Engineer: How can a nanobody cover a patch of leucines whose rim carries both positive and negative charges? That is the problem at this largely helical site on 40S ribosomal protein S12 from Andropogonodae.

The target is: MDLMTALQLVMKKSSAHDGLVKGLREAAKAIEKHAAQLCVLAEDCDQPDYVKLVKALCAEHNVHLVTVPAAKTLGEWAGLCKIDSEGKARKVVGCSCVVVKDYGEESEGLNIVQEYVKSH

The starting nanobody is: QVQLVESGGGLVQAGGSLRLSCAASGITIRGLLMAWYRQDPGKQRALVARIYNPAFIEYDDSVKGRFTISRDNAKNTVHLQMNSLKPEDTAVYYCNALDFSENRNYWGQGTQVTVSS

The two are predicted to dock like this:
């Protein structure tokens, strides 16, 4: 299982336990309150000044950071979309930043993500 | 009540220095993005410098190497050391505090800086 697939699974399980915080401002709140286990940032964010601030917050509060290529991918993984009659994600709202507060259930995906953040 | 109060402005000869101070009350500046803006007559306010922490300090290109922004969280103050002043630095300077997570901006009343040739 590659890192991106593992991260998607972790975020889906966290979402099921109300463990995701979505958006740059909401992520900043969670980091400041020491509630963040992981911060996930999109590389294609159109608000680079605020992304830089969230990175500085992560460094200050020792929060692990992982990037993904696209905000739409992150939005889909965070559930900011509609599911059509065929089970496909539609009308995805892009999301620049997601914080995982609670991983939820243990999984192979979580083990992979945790090993990645330990070595990086 | 949140207040930002600027001081340290005035009249100075070109090549001189000024130190602007911003004292905050009603909030703690720890965790806020602090900034200095300037406003020329008939223009919108423009960013001069901003600081979150030692890893996040930014300057407008026109002031790099001449101005230094700093913060003292214990005294709840922010400063702008302005060296090698030029007549084009003449403007009203405003202190700004951004609480990014709560999306709240706070502004001071401004302090006049006038640089004579």
């Amino acid at each position: 299982m590659d890192l991106m697939t593992a991260l998607q699974l972790v975020m889906k399980k966290s979402s099921a336990h109300d463990g995701l915080v979505k958006g740059l401002r909401e992520a900043a709140k969670a980091i400041e309150k020491h509630a963040a286990q992981l911060c996930v940032l999109a590389e294609d964010c159109d608000q680079p000044d605020y992304v830089k601030l969230v990175k500085a917050l992560c460094a200050e509060h020792n929060v692990h950071l992982v990037t993904v290529p696209a905000a739409k991918t992150l939005g889909e993984w965070a559930g900011l979309c509609k599911i059509d009659s065929e089970g496909k994600a539609r009308k995805v709202v892009g999301c620049s930043c997601v914080v995982v507060k609670d991983y939820g259930e243990e999984s192979e995906g979580l083990n992979i993500v945790q090993e990645y953040v330990k070595s990086h | 009540q949140v207040q930002l109060v600027e001081s340290g402005g005035g009249l100075v000869q070109a090549g001189g220095s000024l130190r602007l101070s911003c004292a905050a009350s009603g909030i703690t500046i720890r965790g806020l993005l602090m900034a200095w803006y300037r406003q020329d007559p008939g223009k919108q306010r423009a960013l001069v410098a901003r600081i979150y922490n030692p890893a996040f300090i930014e300057y407008d290109d026109s002031v790099k190497g001449r101005f230094t922004i700093s913060r003292d969280n214990a005294k709840n103050t922010v400063h702008l050391q302005m060296n090698s002043l030029k007549p084009e630095d003449t403007a009203v300077y405003y202190c700004n505090a951004l609480d990014f997570s709560e999306n709240r901006n706070y502004w001071g009343q401004g302090t006049q800086v006038t640089v004579s040739s």

Analyst: All structures and outcomes here are computed, and none is measured. Numbering runs sequentially along each chain, without an antibody scheme. Initially, the binder's Tyr52 and Phe56 in CDR2 and Phe100 in CDR3 meet at target Leu53, while its Arg50 and Glu58 pair with target Asp49 and Lys52.

Engineer: What happens with leucine 98 to phenylalanine and phenylalanine 100 to tyrosine, both in CDR3?

Analyst: The mutant ranks worse. Binder Leu98 has no steady contact, but Phe100 lies against target Leu24, Arg25, Ala28, Tyr50 and Leu53, where a hydroxyl may be costly to bury. The mutant cannot be placed reliably, so that remains an inference.

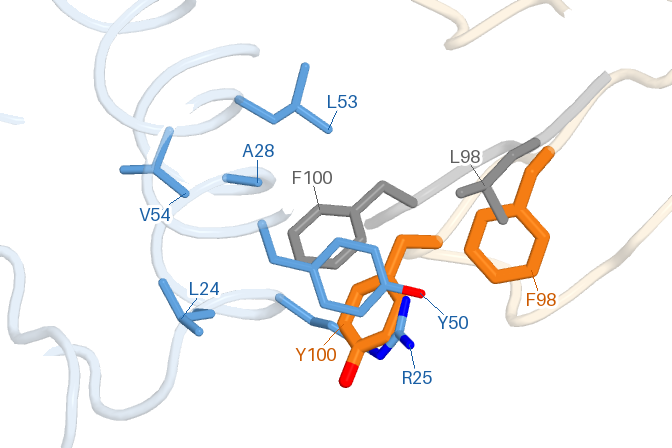
Phenylalanine 100 to tyrosine and leucine 98 to phenylalanine are overlaid on the earlier pose near target Leu24, Tyr50 and Leu53, with old side chains gray, new ones orange and target residues blue. These views use one predicted model apiece and draw its polar contacts as dashes; the description keeps to bonds found in a majority of the models.

Engineer: And phenylalanine 100 to tyrosine with serine 101 to threonine and glutamate 102 to glutamine?

Analyst: That is computed to be strongly unfavorable. Binder Ser101 originally hydrogen-bonds to target Glu32, while Glu102 only grazes target Lys29. The new contacts are uncertain, and although tyrosine recurs, its effect is not isolated.

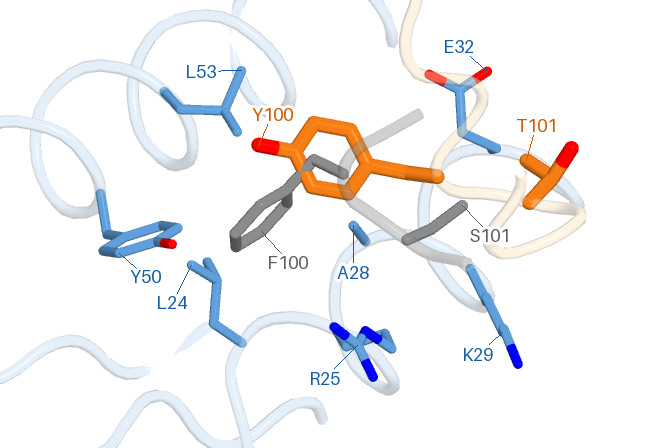
Phenylalanine 100 to tyrosine and serine 101 to threonine appear near target Arg25, Lys29 and Glu32.

Engineer: What about arginine 50 to leucine, phenylalanine 100 to lysine and serine 101 to threonine?

Analyst: It is far inferior by the score, with no dependable placement. Leucine cannot keep the CDR2 salt bridge to target Asp49, and lysine brings a charge to a largely nonpolar patch. Either could hurt.

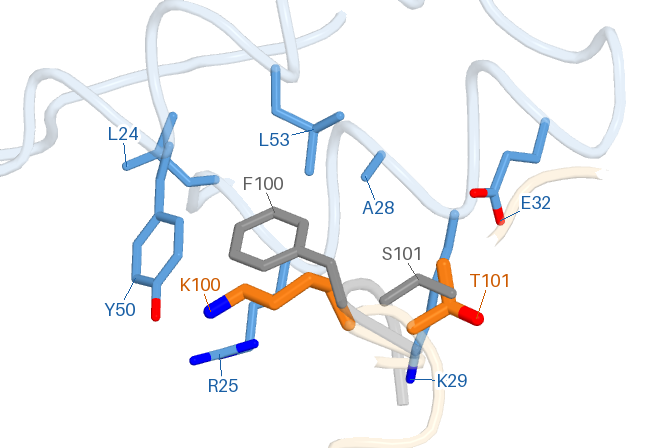
Phenylalanine 100 to lysine and serine 101 to threonine are overlaid near target Leu24, Glu32 and Leu53.

Engineer: In CDR2, tyrosine 52 to glutamate and asparagine 53 to isoleucine?

Analyst: The pair is predicted to be highly deleterious. Binder Tyr52 covers target Leu53, Ala56 and Leu57, and binder Asn53 hydrogen-bonds to target Glu60. The new arrangement is unresolved, but an acid facing leucines and a hydrocarbon facing an acid both look mismatched.

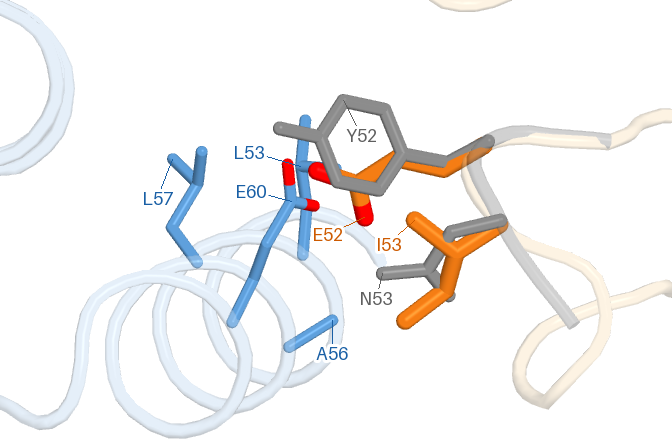
Tyrosine 52 to glutamate and asparagine 53 to isoleucine are overlaid near target Leu53, Leu57 and Glu60.

Engineer: How do serine 101 to aspartate and asparagine 103 to serine fare?

Analyst: They rank worse, and the docking is uncertain. Aspartate might repel target Glu32, the original serine's partner, while the shorter side chain at binder position 103 might miss asparagine's hydrogen bond to target Arg25.

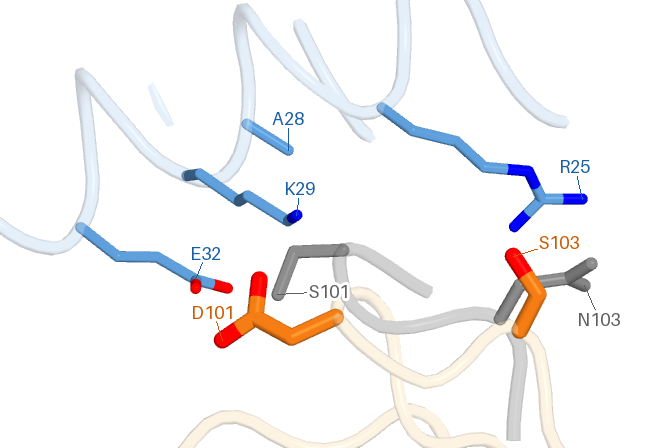
Serine 101 to aspartate and asparagine 103 to serine are overlaid near target Arg25 and Glu32.

Engineer: Arginine 50 to lysine alone?

Analyst: It is computed to be unfavorable, so the start remains the best design so far. Lysine keeps the charge but lacks the forked group that arginine offers target Asp49. Geometry may matter in this background, though no trustworthy complex shows how.

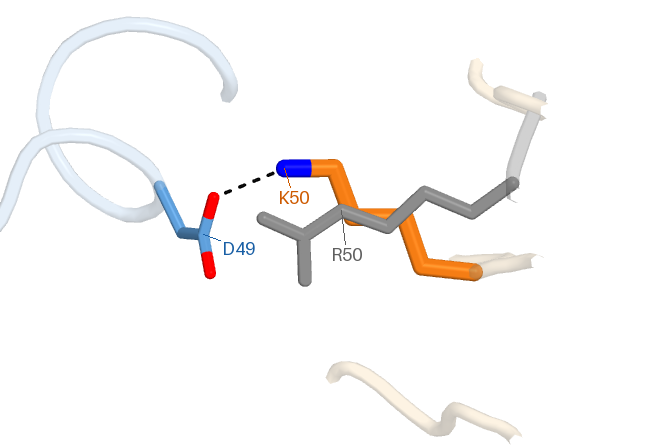
Arginine 50 to lysine is shown beside target Asp49.

Engineer: What of glycine 31 to arginine, tyrosine 52 to phenylalanine and glutamate 58 to aspartate?

Analyst: This mutant ranks better and becomes the best design so far, carrying all three forward. In CDR1, glycine only brushes target Glu32, whereas arginine rests against it and forms a salt bridge with target Glu60. Binder Phe52 still covers target Leu53 and Leu57. Binder Asp58 keeps the bridge to target Lys52 without glutamate's close approach to target Asp49, possibly easing repulsion.

Elsewhere, binder Asn53 and Ala55 gain contacts with target Ala56, and binder Phe100 trades packing against target Leu24, Arg25 and Ala28 for Asp49. No single replacement can take the credit.

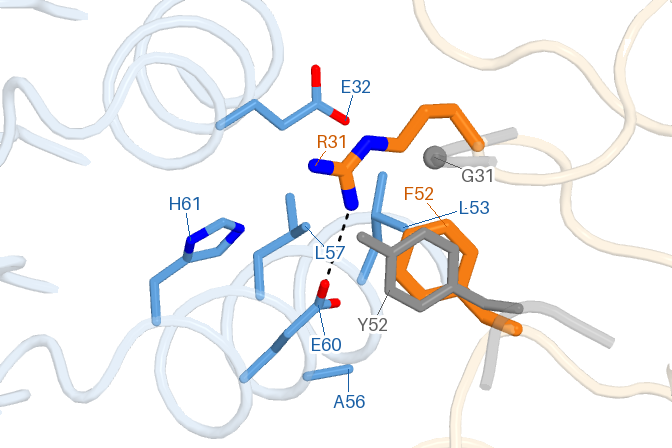
Tyrosine 52 to phenylalanine and glycine 31 to arginine appear with target Glu32, Leu53, Leu57 and Glu60.

Engineer: From there, phenylalanine 52 to tyrosine, asparagine 53 to serine and phenylalanine 56 to leucine?

Analyst: The result is far inferior by the score, with its position unsettled. Serine may be too short for asparagine's hydrogen bonds to target Glu60 and the Ala56 backbone. Leucine may cover target Lys52, Leu53 and Ala56 less fully than the ring does.

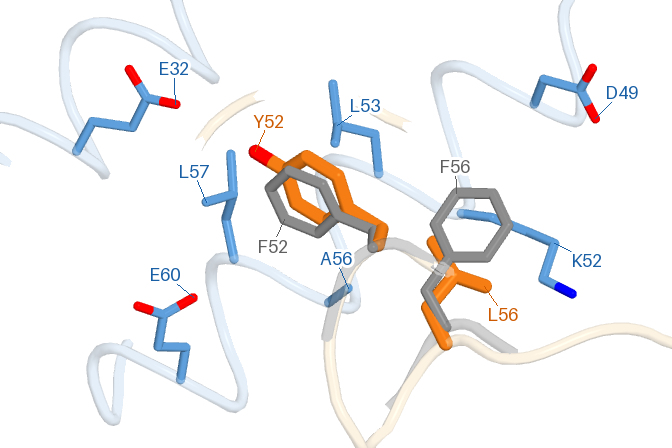
Phenylalanine 56 to leucine and phenylalanine 52 to tyrosine are overlaid near target Lys52, Leu53 and Leu57.

Engineer: Phenylalanine 52 to arginine, phenylalanine 56 to tyrosine and phenylalanine 100 to histidine?

Analyst: Together they are predicted to be severely deleterious. All three original rings touch target Leu53, and every replacement is more polar. That plausibly disrupts the hydrophobic center, although the new contacts cannot be assigned.

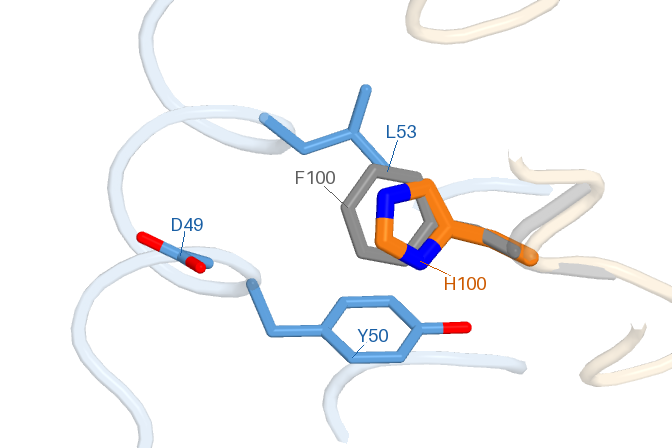
Phenylalanine 100 to histidine is overlaid near target Asp49, Tyr50 and Leu53.

Engineer: What does arginine 50 to phenylalanine do?

Analyst: It ranks far worse and has no clear fit to the target. A neutral ring cannot form the salt bridge to target Asp49, so this lone replacement suggests that positive charge matters here.

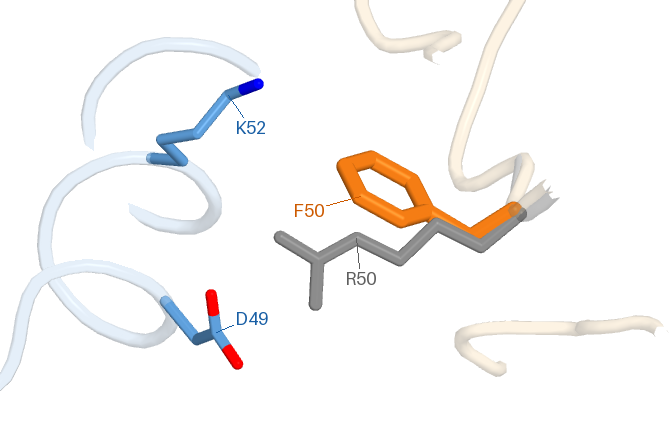
Arginine 50 to phenylalanine is overlaid near target Asp49 and Lys52.

Engineer: And leucine 32 to asparagine, phenylalanine 52 to tyrosine and aspartate 58 to glutamate?

Analyst: These are computed to be very unfavorable, leaving the complex ill defined. Two restore starting residues, facing the target's leucines and Lys52. Binder Leu32 has no lasting target contact but might support CDR1. The contacts do not explain so large a drop.

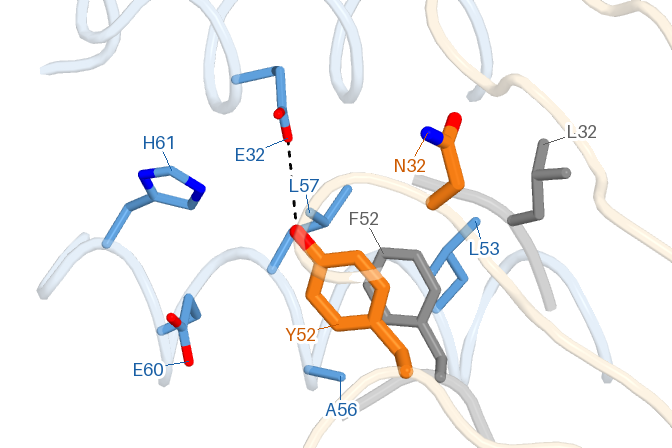
Phenylalanine 52 to tyrosine and leucine 32 to asparagine appear with target Glu32, Leu53 and Leu57.

Engineer: How about arginine 31 to threonine, phenylalanine 52 to leucine and phenylalanine 56 to tryptophan?

Analyst: By the score, that is far inferior. Threonine cannot keep the salt bridge to target Glu60. The other replacements stay hydrophobic but change shape around target Leu53, which may spoil the fit; no reliable structure settles it.

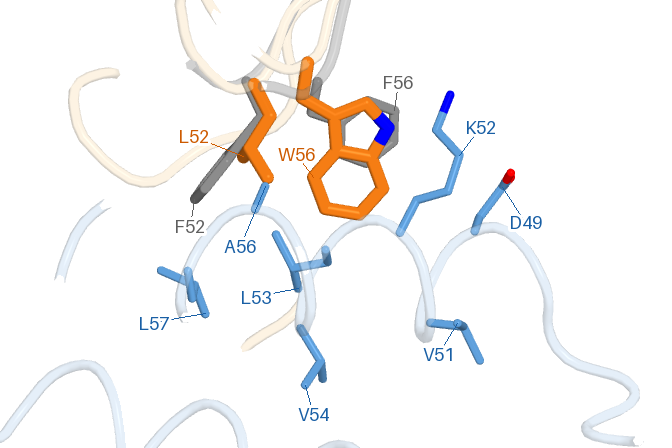
Phenylalanine 56 to tryptophan and phenylalanine 52 to leucine are overlaid near target Lys52, Leu53 and Leu57.

Engineer: Arginine 31 to asparagine, phenylalanine 52 to tyrosine and phenylalanine 56 to arginine?

Analyst: This ranks far worse, with no credible docking. Binder position 31 loses the charge that pairs with target Glu60, and position 52 gains a hydroxyl beside leucines. The new arginine could also repel target Lys52.

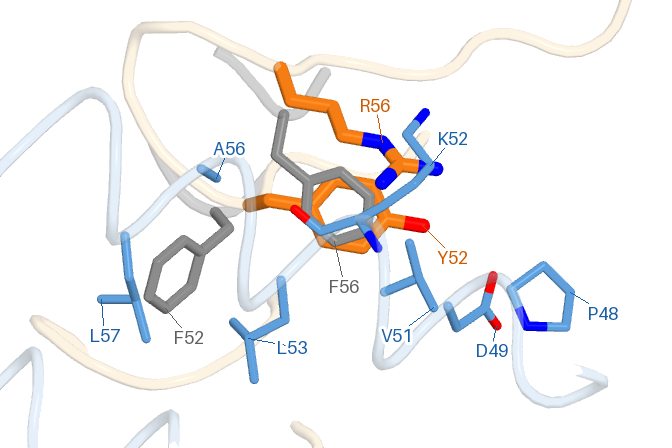
Phenylalanine 56 to arginine and phenylalanine 52 to tyrosine are overlaid near target Asp49, Lys52 and Leu53.

Engineer: What about arginine 50 to lysine with serine 101 to alanine?

Analyst: The pair is predicted to be beneficial, and both enter the best design so far. Binder Lys50 keeps the bridge to target Asp49 and also nestles against it. Binder Ala101 sits against target Arg25, which serine by now only skims. The binder's Leu33 and Phe56 also reach target Asp49, though Phe56 leaves target Ala56.

Lysine alone ranks worse in the starting design, so the gain may come from alanine, or from lysine suiting its changed surroundings.

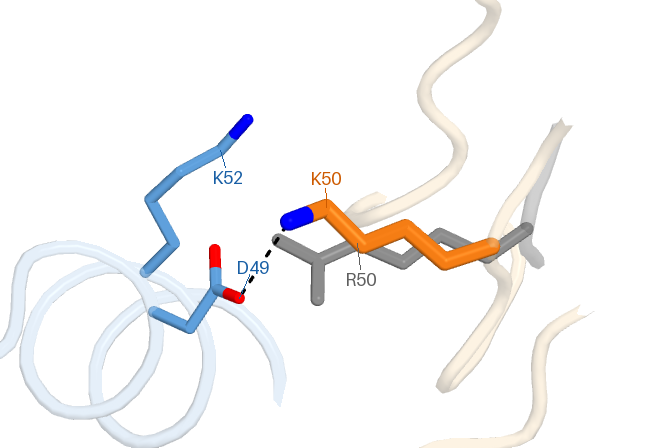
Arginine 50 to lysine is shown with target Asp49 and Lys52.

Engineer: Then arginine 31 to glycine, lysine 50 to arginine and alanine 101 to serine?

Analyst: Those reversions are computed to be strongly unfavorable, and placement becomes doubtful. In the best design so far, binder Arg31 bridges to target Glu32, which glycine cannot do. The closer packing against target Asp49 and Arg25 may go too.

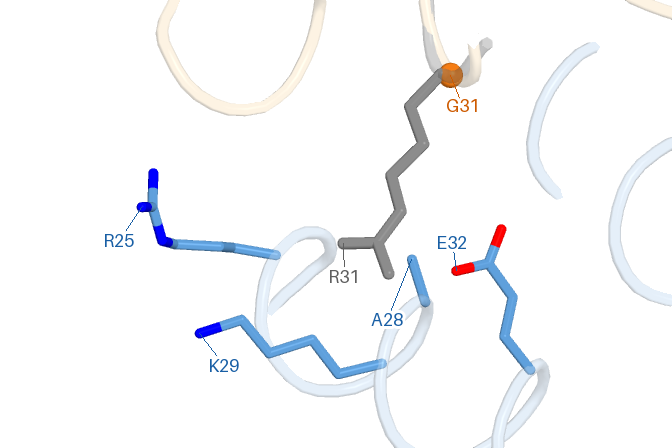
Arginine 31 to glycine is overlaid near target Lys29 and Glu32.

Engineer: Asparagine 53 to histidine and phenylalanine 100 to tryptophan?

Analyst: The mutant is much inferior by the score, and its contacts are unresolved. Histidine may not reproduce the hydrogen bonds to target Ala56 and Glu60. Tryptophan may be too bulky where phenylalanine meets target Gln47, Asp49, Tyr50 and Leu53.

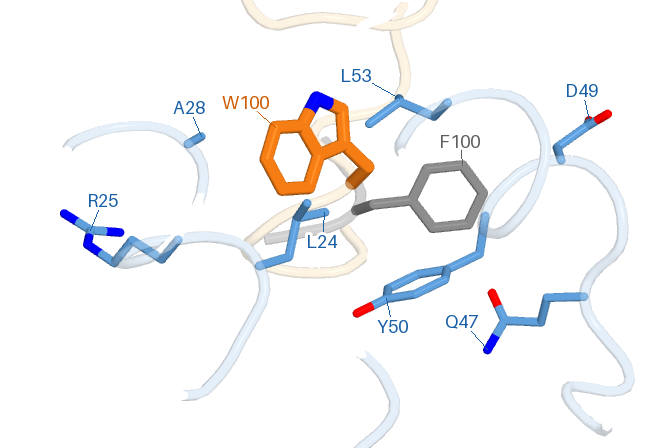
Phenylalanine 100 to tryptophan is overlaid near target Gln47, Asp49, Tyr50 and Leu53.

Engineer: What does arginine 31 to glycine do by itself?

Analyst: It ranks worse. The salt bridge to target Glu32 dwindles to a glancing touch, and the binder shifts. Its Phe100 regains target Leu24 and Arg25, but its Arg30 loses a bridge to target Glu32, and its Leu33 and Lys50 lose packing against target Asp49. Arg31 thus appears to help orient the whole binder.

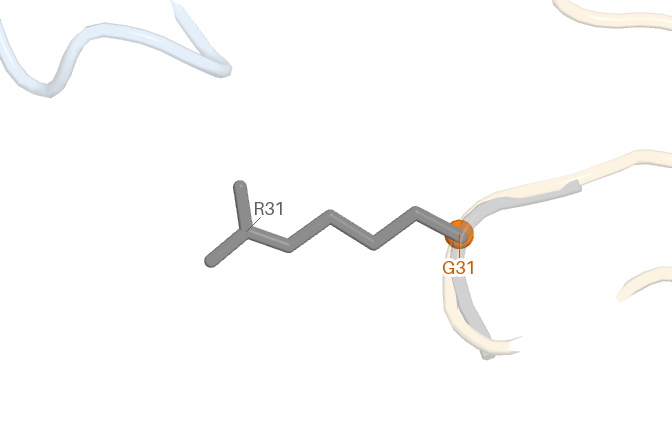
Arginine 31 to glycine is shown with the old binder laid onto the new pose and no target residue near enough to draw.

Engineer: And leucine 33 to asparagine, also in CDR1?

Analyst: That is predicted to be highly deleterious, with no convincing bound arrangement. Leucine lies against target Asp49, but an acidic neighbor need not call for a polar partner. Its nonpolar bulk may seal the interface or support nearby binder loops.

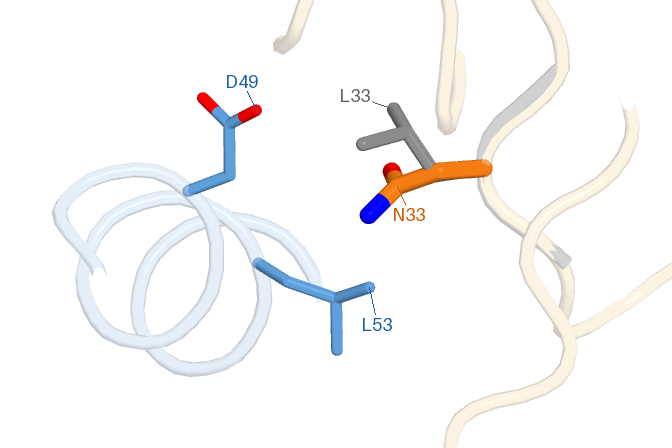
Leucine 33 to asparagine is overlaid near target Asp49 and Leu53.

Engineer: How does phenylalanine 100 to isoleucine fare?

Analyst: It is superior by the score and is kept. Isoleucine retains target Asp49, Tyr50 and Leu53 while exchanging Gln47 for Leu24, which binder Ala101 now reaches too. Binder Lys50 and Phe52 lose some packing, but a close approach of like charges, binder Asp58 and target Asp49, also disappears. A compact, branched hydrocarbon seems to suit this patch better than a ring.

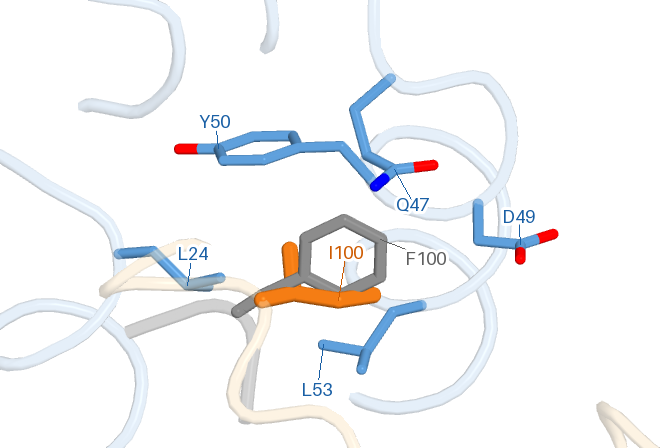
Phenylalanine 100 to isoleucine appears with target Leu24, Gln47, Asp49, Tyr50 and Leu53.

Engineer: Which design is best overall?

Analyst: That mutant, which ranks far better than the start, with a moderately confident predicted interface. It carries glycine 31 to arginine, arginine 50 to lysine, tyrosine 52 to phenylalanine, glutamate 58 to aspartate, phenylalanine 100 to isoleucine and serine 101 to alanine.

Its sequence is: QVQLVESGGGLVQAGGSLRLSCAASGITIRRLLMAWYRQDPGKQRALVAKIFNPAFIDYDDSVKGRFTISRDNAKNTVHLQMNSLKPEDTAVYYCNALDIAENRNYWGQGTQVTVSS

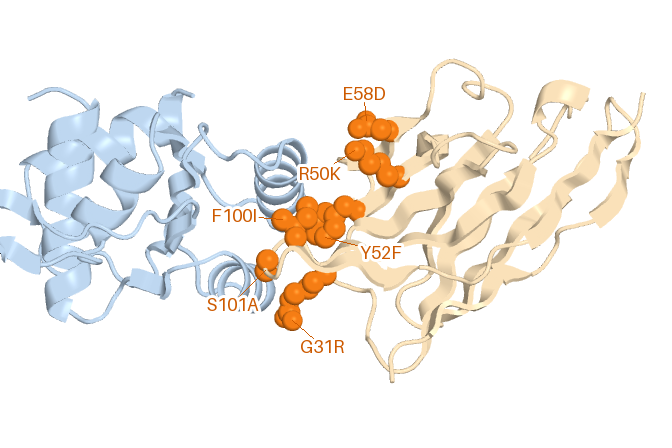
The whole final complex shows the target in pale blue and the binder in pale orange, with side chains that differ from the start as orange spheres.

Engineer: So what does this target want from a binder?

Analyst: The predictions favor a nonpolar center, with binder Phe52, Phe56 and Ile100 around target Leu53, flanked by binder Leu33 and Ala101. At the rim they favor complementary partners: binder Arg30 and Arg31 for target Glu32, a cation at binder position 50 for target Asp49, binder Asp58 for target Lys52, and binder Asn53 for target Glu60 and the Ala56 backbone. Binder Glu102 also pairs with target Arg25.

Single replacements support the choices at binder positions 31, 33 and 100 and the charge at 50, where lysine versus arginine may depend on context. The rest relies on grouped replacements or modelled contacts. The predictions argue against removing the rim's salt bridges, or putting polar, charged or bulkier side chains in the center.